# Tuning an antibody against an FeS cluster biogenesis protein

The target is an FeS cluster biogenesis domain-containing protein from the Bacteroidota/Chlorobiota group.

Target sequence: MNKFLPLEITSLALQEIKNIKQNKGIPAEYALRIGIRGGGCSASYLIGFDKPKPSDETYEIEDLQILIDKKHLMYLIDLQVDFEETSEGRGFTFTKKTK

Starting antibody Fv, with its heavy (HC) and light (LC) chains each numbered sequentially: VH: QVQLVQSGAEVKKPGASVKVSCKASGYSEFAVLIHWVRQAPGQGLEWMGYIDLDDGDTKYNEKFKGKATMTSDTSASTAYMELSSLRSDDTAVYYCARQDLDLSVDEEYWGQGTTVTVSS VL: DIVMTQSPSTLSASVGDRVTITCKASQSIGTRLAWYQQKPGKAPKLLISDASRLPSGVPSRFSGSGSGTEFTLTISSLQPDDFATYFCQQGLSYPLTFGQGTKLEIK

The two are predicted to dock like this:
Amino acid sequence: MNKFLPLEITSLALQEIKNIKQNKGIPAEYALRIGIRGGGCSASYLIGFDKPKPSDETYEIEDLQILIDKKHLMYLIDLQVDFEETSEGRGFTFTKKTK
Amino acid sequence: QVQLVQSGAEVKKPGASVKVSCKASGYSEFAVLIHWVRQAPGQGLEWMGYIDLDDGDTKYNEKFKGKATMTSDTSASTAYMELSSLRSDDTAVYYCARQDLDLSVDEEYWGQGTTVTVSS
Amino acid sequence: DIVMTQSPSTLSASVGDRVTITCKASQSIGTRLAWYQQKPGKAPKLLISDASRLPSGVPSRFSGSGSGTEFTLTISSLQPDDFATYFCQQGLSYPLTFGQGTKLEIK
């Protein structure tokens, strides 16, 4: 079962997602949702846990289920999800390679 | 902008039942879990379980199975907990708490608590 | 169930003091520990998550440390607003469980 994820999640980000799921006691049936709100250069990317909905396309990477609402798919193509830890803070980052 | 508002205090006799409500206003792009926690007078906190606000799926602390029943009304953004066959040792403050499964934040919101008093 | 044991049960201190509250788990919980602050008649408030992480809006005088079975909450310079009861809570496995609480009082 190898449907291609339209975006990239770095190894560092993937490990942090798995760590958070375990550390917060998030039940196994919850999957990672990646989405978008807004448009153009003011768009905000969204990342969190949720259950599958009928409008979702479902993917898997390293035993992690990923949900993307079909209406968001075209806007997430070539996105890279990374994780940064700096002296200023830590968090997920989102970088679009081509537009 | 996220607020949890619980129903008012209840005084009940042994053997009765009570249903506490928790309105969990506030938008979320992700799943929202509503936890129920009780605190007997002068005592610590006990986790009772959670309910997924969207689909009503539940997880109970085994101690409270048969005592507590959690339900939800997704359209009203409201969770409920019903306590059955009340006894005097069910007297406590009952809190709801919202866990938003957004990875961008580490936020947790609590209702004001609902005092349930069971006395003969 | 994982039993969480706090010490001391009651702690008396003065404004400006450095205080430490400890919490022991009956088995290893990694860093899956939260600290809550509760004032009389109010709901608990999340103070520390993941053993040491401070949520936005929590004053920096609060810190948490530890892993495995032993954890500490430290208040570096006690303020009047800090007199409250403190609970630890393990988040490793269901049922989630709390320590019995530590009441911090004015000396």
């Amino acid at each position: 079962m190898n449907k291609f994820l339209p975006l990239e999640i770095t190894s560092l980000a993937l490990q942090e997602i798995k760590n958070i799921k375990q550390n917060k006691g998030i039940p196994a049936e919850y999957a990672l949702r990646i989405g978008i709100r807004g448009g153009g250069c003011s768009a905000s990317y969204l990342i969190g846990f949720d259950k599958p909905k009928p409008s979702d396309e479902t993917y898997e990477i390293e035993d992690l289920q990923i949900l993307i609402d079909k209406k968001h798919l075209m806007y997430l193509i070539d996105l890279q999800v990374d994780f940064e830890e700096t002296s200023e803070g830590r968090g997920f980052t989102f970088t679009k390679k081509t537009k | 902008q996220v607020q949890l508002v619980q129903s008012g205090a209840e005084v009940k006799k042994p053997g009765a039942s009570v249903k506490v409500s928790c309105k969990a206003s506030g938008y979320s792009e992700f799943a929202v879990l509503i936890h129920w926690v009780r605190q007997a007078p002068g005592q610590g906190l006990e986790w009772m379980g959670y309910i997924d606000l969207d689909d009503g799926d539940t997880k109970y602390n085994e101690k409270f199975k048969g005592k507590a029943t959690m339900t939800s009304d997704t359209s009203a953004s409201t969770a409920y907990m019903e306590l059955s066959s009340l006894r005097s040792d069910d007297t406590a403050v009952y809190y709801c708490a919202r866990q938003d499964l957004d990875l961008s934040v580490d936020e947790e919101y609590w209702g004001q608590g609902t005092t349930v008093t069971v006395s003969s | 169930d994982i039993v969480m044991t706090q010490s001391p049960s009651t702690l008396s201190a003065s404004v400006g003091d450095r205080v430490t509250i400890t919490c022991k788990a009956s088995q290893s919980i990694g860093t899956r520990l939260a600290w809550y602050q509760q004032k009389p008649g109010k709901a608990p408030k999340l103070l520390i998550s993941d053993a040491s992480r401070l949520p936005s809006g929590v004053p920096s005088r609060f810190s948490g440390s530890g892993s495995g079975t032993e954890f500490t909450l430290t208040i570096s310079s006690l303020q009047p607003d800090d007199f409250a009861t403190y609970f630890c809570q393990q988040g490793l496995s269901y049922p989630l469980t709390f320590g019995q609480g530590t009441k911090l009082e004015i000396k």

Every structure and outcome here comes from prediction rather than measurement.

## The heavy-chain loops around target Phe49

Would HC L101I with HC L103F bind the target more weakly than the starting design, or more strongly? Far more weakly, the prediction says. Originally, HC Leu101 rests against target Ile26, Tyr30 and Phe49, and the two leucines make backbone hydrogen bonds to the target strand at Phe49 and Ile47. HC Phe103 reaches further, to target Ile17 and Leu32, but HC Ile101 loses target Tyr30 and the backbone bonds disappear. The added hydrophobic contact apparently cannot pay for a poorly seated loop.

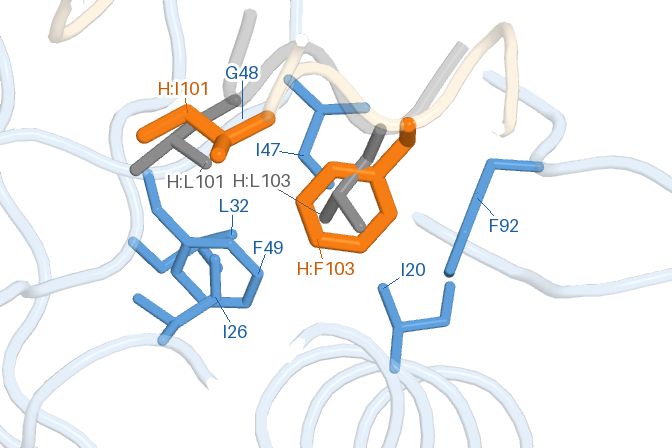
HC L101I and L103F, with old side chains gray, new ones orange and target residues, including Ile26, Ile47 and Phe49, blue. Here and below, any dashes link polar atoms that lie close in one sampled model; the text follows the consensus of the predictions, so the two can differ.

Would one expect HC A31D with HC Q99D to bind less well than the start? Yes, weaker binding is predicted. HC Asp99 gains a salt bridge to target Lys24, which the glutamine only grazed. But HC Asp31 puts a negative charge beside target Asp50 and loses alanine's backbone bond to target Phe49. Repulsion is a plausible cause, though this round does not separate the mutations.

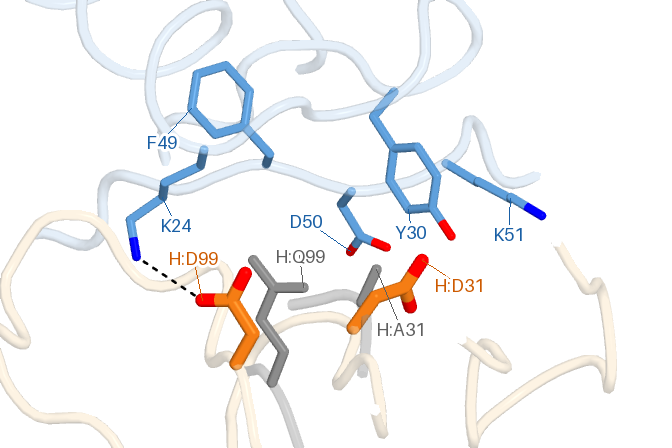
HC A31D and Q99D with target Lys24, Tyr30, Phe49 and Asp50.

Does HC L101N with HC L103K bring stronger binding? No, predicted binding weakens sharply. The backbone bonds survive this time, but HC Asn101 gives up leucine's packing against target Ile26, Tyr30 and Phe49. HC Lys103 loses target Phe92 and carries a charge into hydrophobic surroundings. Backbone pairing seems to need nonpolar side chains to support it.

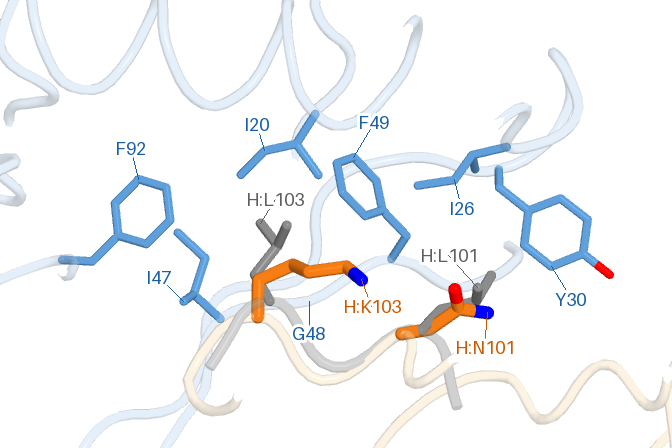
HC L101N and L103K with target Ile26, Tyr30, Phe49 and Phe92.

## The light chain at the target's helix

Does LC D50H make the antibody bind better? No, predicted binding stays about the same. Aspartate and histidine both lie against target Asn23, suggesting that this contact needs no negative charge. The start remains the best design so far.

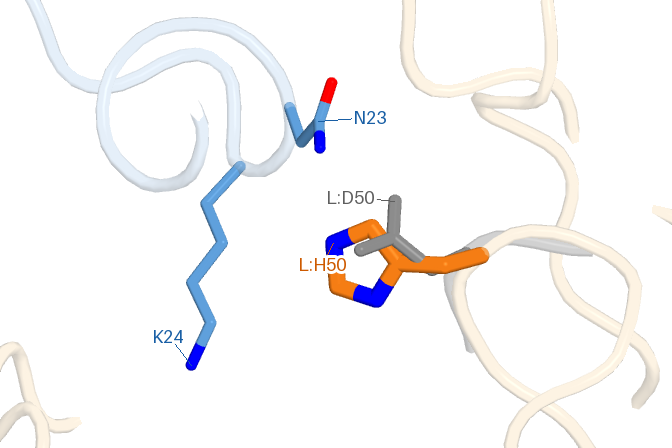
LC D50H beside target Asn23 and Lys24.

Would LC G91L weaken binding or strengthen it? It is predicted to strengthen it, making this the best design so far and the base for what follows. Glycine skims target Asn23 and Gly25, while leucine brushes the whole stretch from Gln22 to Gly25, where the helix ends. HC Leu33 also gains contact with target Pro27. Leucine may fill spare room and settle the neighboring loops, though such light contacts only partly explain the gain.

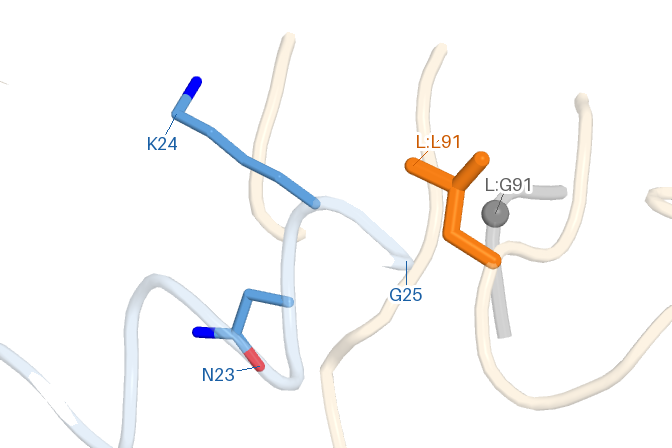
LC G91L beside target Asn23, Lys24 and Gly25.

## CDR-H3 and the light-chain loops

Should we anticipate poorer binding from HC D102F than from the best design so far? Yes, the computed binding is weaker. Aspartate only grazes target Ile47 and Gly48, whereas phenylalanine leans on target Leu46. Meanwhile, HC Leu33 loses target Pro27. The ring may win its new contact by disturbing the fit elsewhere.

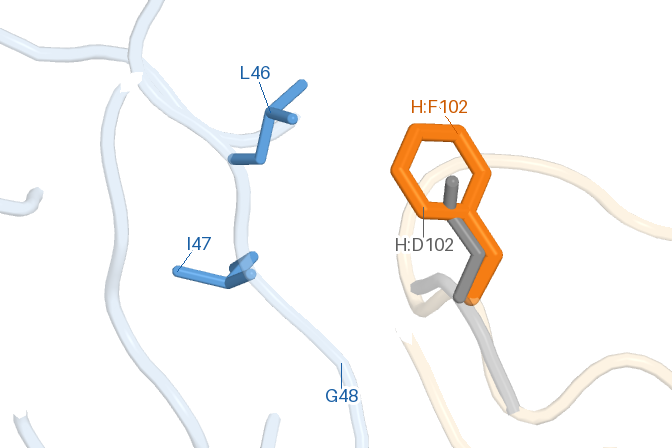
HC D102F with target Leu46, Ile47 and Gly48.

Does LC R32L tighten binding? No, it is predicted to roughly match the best design so far, so arginine stays. Leucine loses the hydrogen bond to target Gln22 but still sits against that residue and Asn23. Covering this part of the helix may matter more than the bond does.

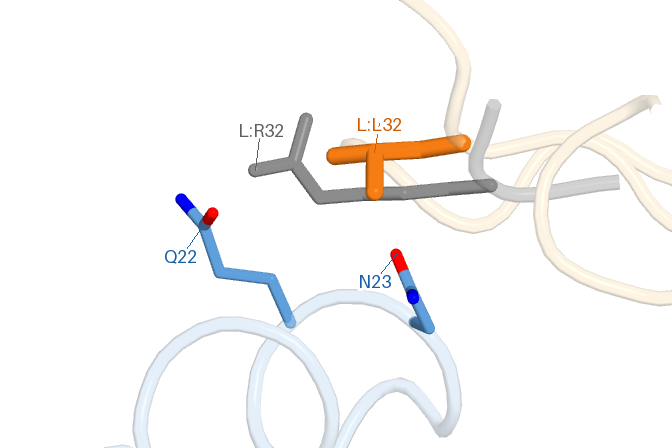
LC R32L beside target Gln22 and Asn23.

Do HC S104F and LC L91D together help the antibody bind? No, the pair is predicted to bind worse. HC Phe104 turns serine's faint touch on target Ile47 into packing against Ile47 and Phe94. LC Asp91 no longer brushes target Lys24. Elsewhere, HC Asp106 loses its salt bridge to that lysine, LC Arg32 its hydrogen bond to target Gln22, and HC Leu33 its contact with target Tyr30. Removing the helpful leucine is a reasonable suspect, but either mutation could contribute.

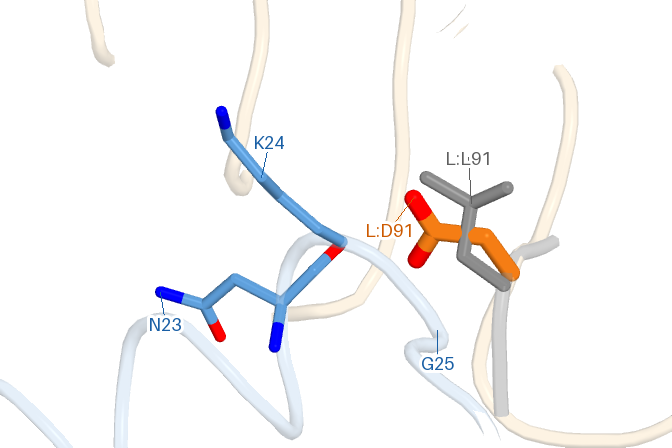
LC L91D beside target Asn23, Lys24 and Gly25.

Would HC L103W with LC T31L bind more weakly or more strongly? Probably neither: the predictions are roughly equal, and the pair is set aside. Tryptophan trades leucine's contacts with target Ile20, Gly48 and Phe49 for Gly91, while keeping Ile47, Phe92 and the backbone bond. LC Leu31 loses threonine's slight touch on target Asn23, and LC Asp50 loses its hydrogen bond there. HC position 103 can evidently accommodate a large ring, so bulk alone is unlikely to explain the first round.

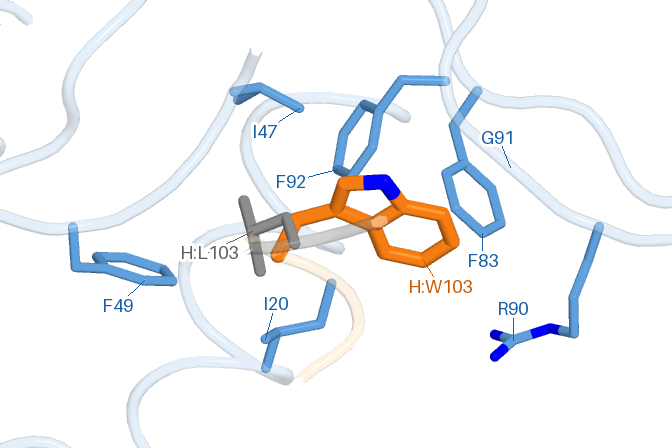
HC L103W with target Ile20, Ile47, Phe49, Gly91 and Phe92.

## CDR-H1 against the target's strands

Would one expect HC F30W to bind less well than the best design so far? Yes, weaker binding is expected. Both rings lie across target Arg33, Leu46, Ile47 and Gly48, but tryptophan touches Asp50 in place of Phe49. Its neighbors lose their hold too: HC Glu29 on target Leu46, HC Leu33 on target Tyr30, and HC Ala31 on the backbone of target Phe49. The larger ring probably nudges the loop out of position.

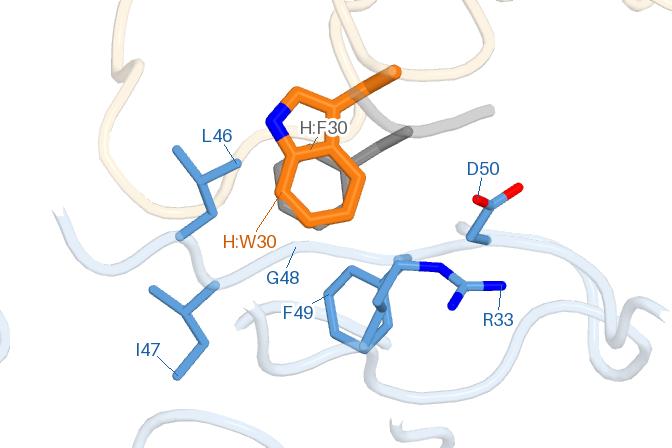
HC F30W with target Arg33 and Leu46 through Asp50.

Does HC E29D with HC A31P bring stronger binding? Yes, stronger binding is predicted, and both mutations join LC G91L in the best design so far. The shorter HC Asp29 keeps the salt bridge to target Arg37 and the contact with Leu46, and now also nestles against the arginine. HC Pro31 touches target Tyr30 and Asp50 as alanine did, while HC Asp54 no longer sits near the like charge of target Asp50.

The gain comes despite losing alanine's backbone bond to target Phe49 and the contact between HC Leu33 and target Tyr30. Proline restricts backbone motion and may hold the loop in a useful shape, but neither mutation can be credited alone.

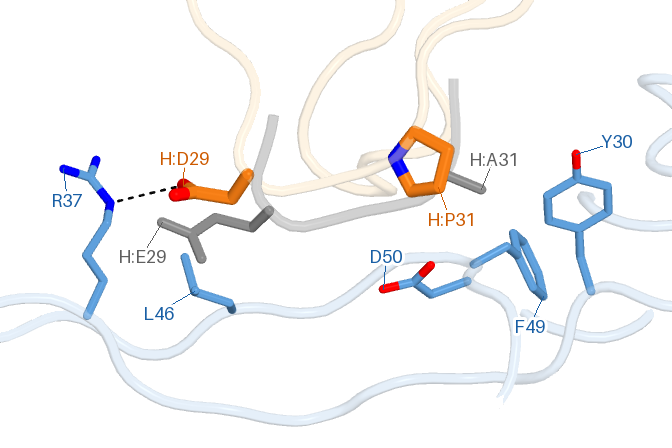
HC E29D and A31P with target Tyr30, Arg37, Leu46 and Asp50.

Do HC F30L and HC D102G make a better binder? No, modelled binding is worse. HC Leu30 reaches target Asp50 but lacks phenylalanine's contact with Ile47, while HC Gly102 skims the strand much as aspartate did. HC Leu103 loses target Gly48, LC Leu91 loses its packing against target Asn23, and HC Asp54 again approaches target Asp50. Poorer coverage of the strand, a floppier CDR-H3, or both could be responsible.

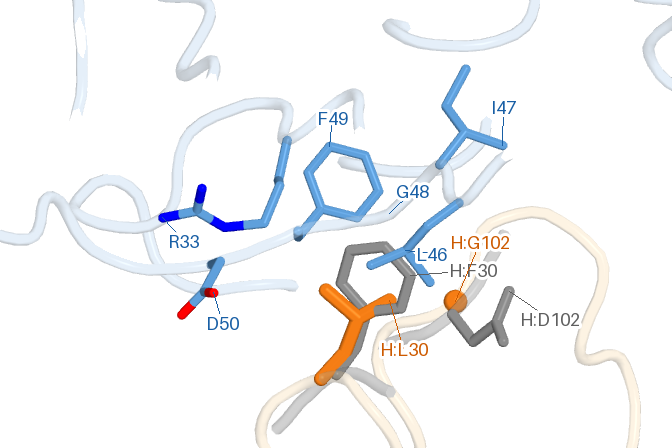
HC F30L and D102G with target Arg33, Leu46, Ile47 and Asp50.

## The polar rim

Would HC Q99V with LC G30E weaken binding or strengthen it? Neither, by prediction: it comes out about level and is not kept. Valine replaces glutamine's hydrogen bond to the backbone of target Lys24 with packing against that residue. HC Asp100 and HC Val105 gain backbone hydrogen bonds to the lysine, and HC Leu103 reaches target Ile17, but LC Arg32 loses target Asn23. LC position 30 has no lasting target contact either way. The exchanges seem to cancel.

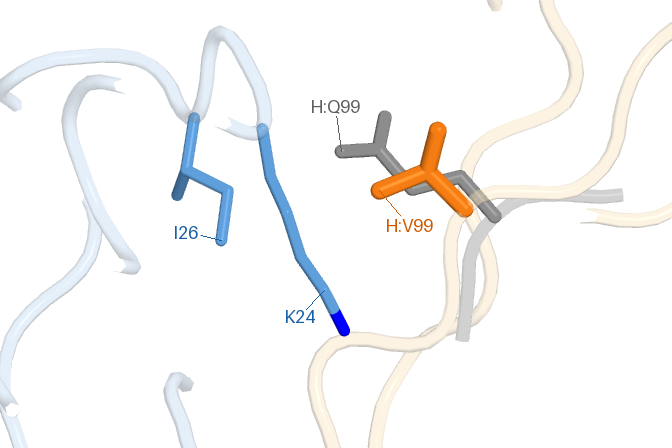
HC Q99V beside target Lys24 and Ile26.

Should we anticipate weaker binding from LC R53H? No, comparable binding is predicted, and arginine is retained. Histidine stays against target Arg90 and replaces a close pairing of positive charges with a hydrogen bond. That looks favorable, so the contacts do not explain the flat result.

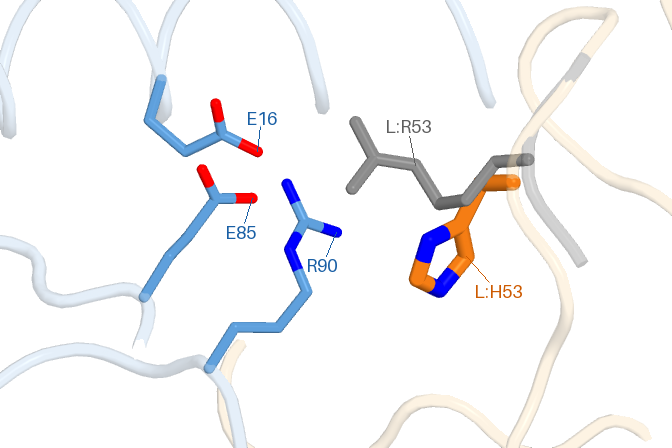
LC R53H with target Glu16, Glu85 and Arg90.

Does LC T31N bring stronger binding? No, computed binding about matches the best design so far, which keeps its threonine. Asparagine turns a glancing contact with target Asn23 into a hydrogen bond. Such a bond may gain little over those that both side chains could make with water.

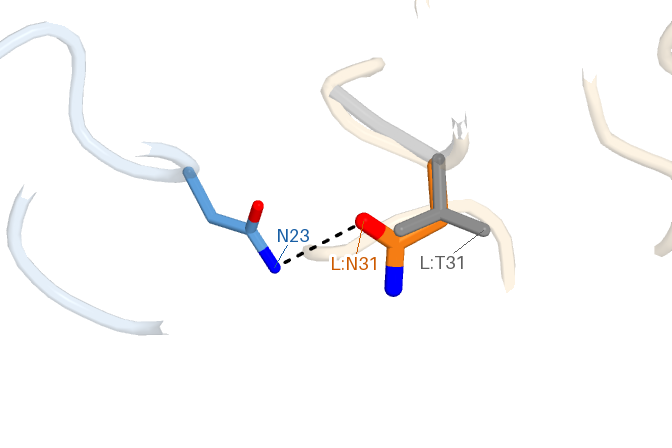
LC T31N beside target Asn23.

Does LC Y94N help the antibody bind? No, predicted binding hardly moves, and tyrosine stays. Asparagine loses the hydrogen bond to the backbone of target Gly25 and finds no steady replacement. Elsewhere, HC Asp55 settles against target Lys51 and HC Lys59 forms a salt bridge with target Glu29, which may compensate.

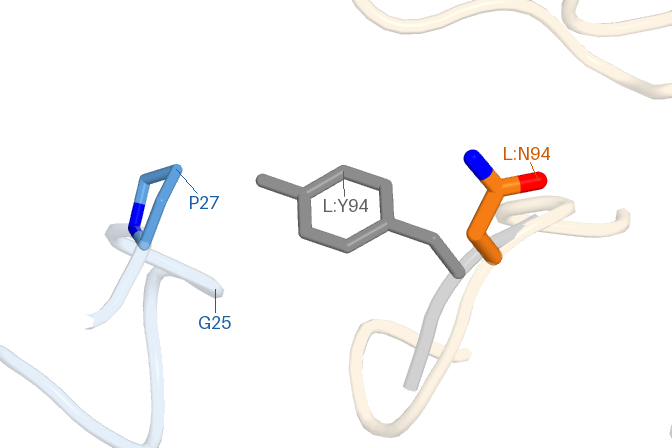
LC Y94N with target Gly25 and Pro27.

## The whole interface

The best design overall carries HC E29D, HC A31P and LC G91L. It is predicted to bind far better than the start, with a confidently modelled interface.

Its sequence: VH: QVQLVQSGAEVKKPGASVKVSCKASGYSDFPVLIHWVRQAPGQGLEWMGYIDLDDGDTKYNEKFKGKATMTSDTSASTAYMELSSLRSDDTAVYYCARQDLDLSVDEEYWGQGTTVTVSS VL: DIVMTQSPSTLSASVGDRVTITCKASQSIGTRLAWYQQKPGKAPKLLISDASRLPSGVPSRFSGSGSGTEFTLTISSLQPDDFATYFCQQLLSYPLTFGQGTKLEIK

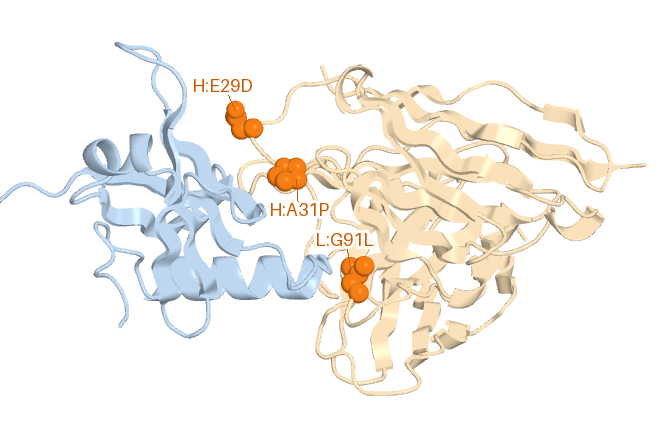
The final complex, with the target pale blue, the antibody pale orange and the side chains of HC E29D, HC A31P and LC G91L as orange spheres.

The predictions favor a hydrophobic core along the target strand from Leu46 to Phe49, with CDR-H3 paired to its backbone. Keep HC Leu101: both large predicted losses involve replacing it, though always together with HC Leu103. HC position 103 suits a nonpolar side chain that preserves the pairing, such as leucine or tryptophan. At HC position 30, designs with phenylalanine fare best.

Around that core, the predictions favor HC Asp29 facing target Arg37, combined with HC Pro31, and leucine rather than glycine at LC position 91. They argue against an acid beside target Asp50, polar or charged replacements for the core leucines, and extra aromatic bulk that costs neighboring contacts. The polar rim tolerates varied side chains, but new hydrogen bonds there bring no clear predicted gain.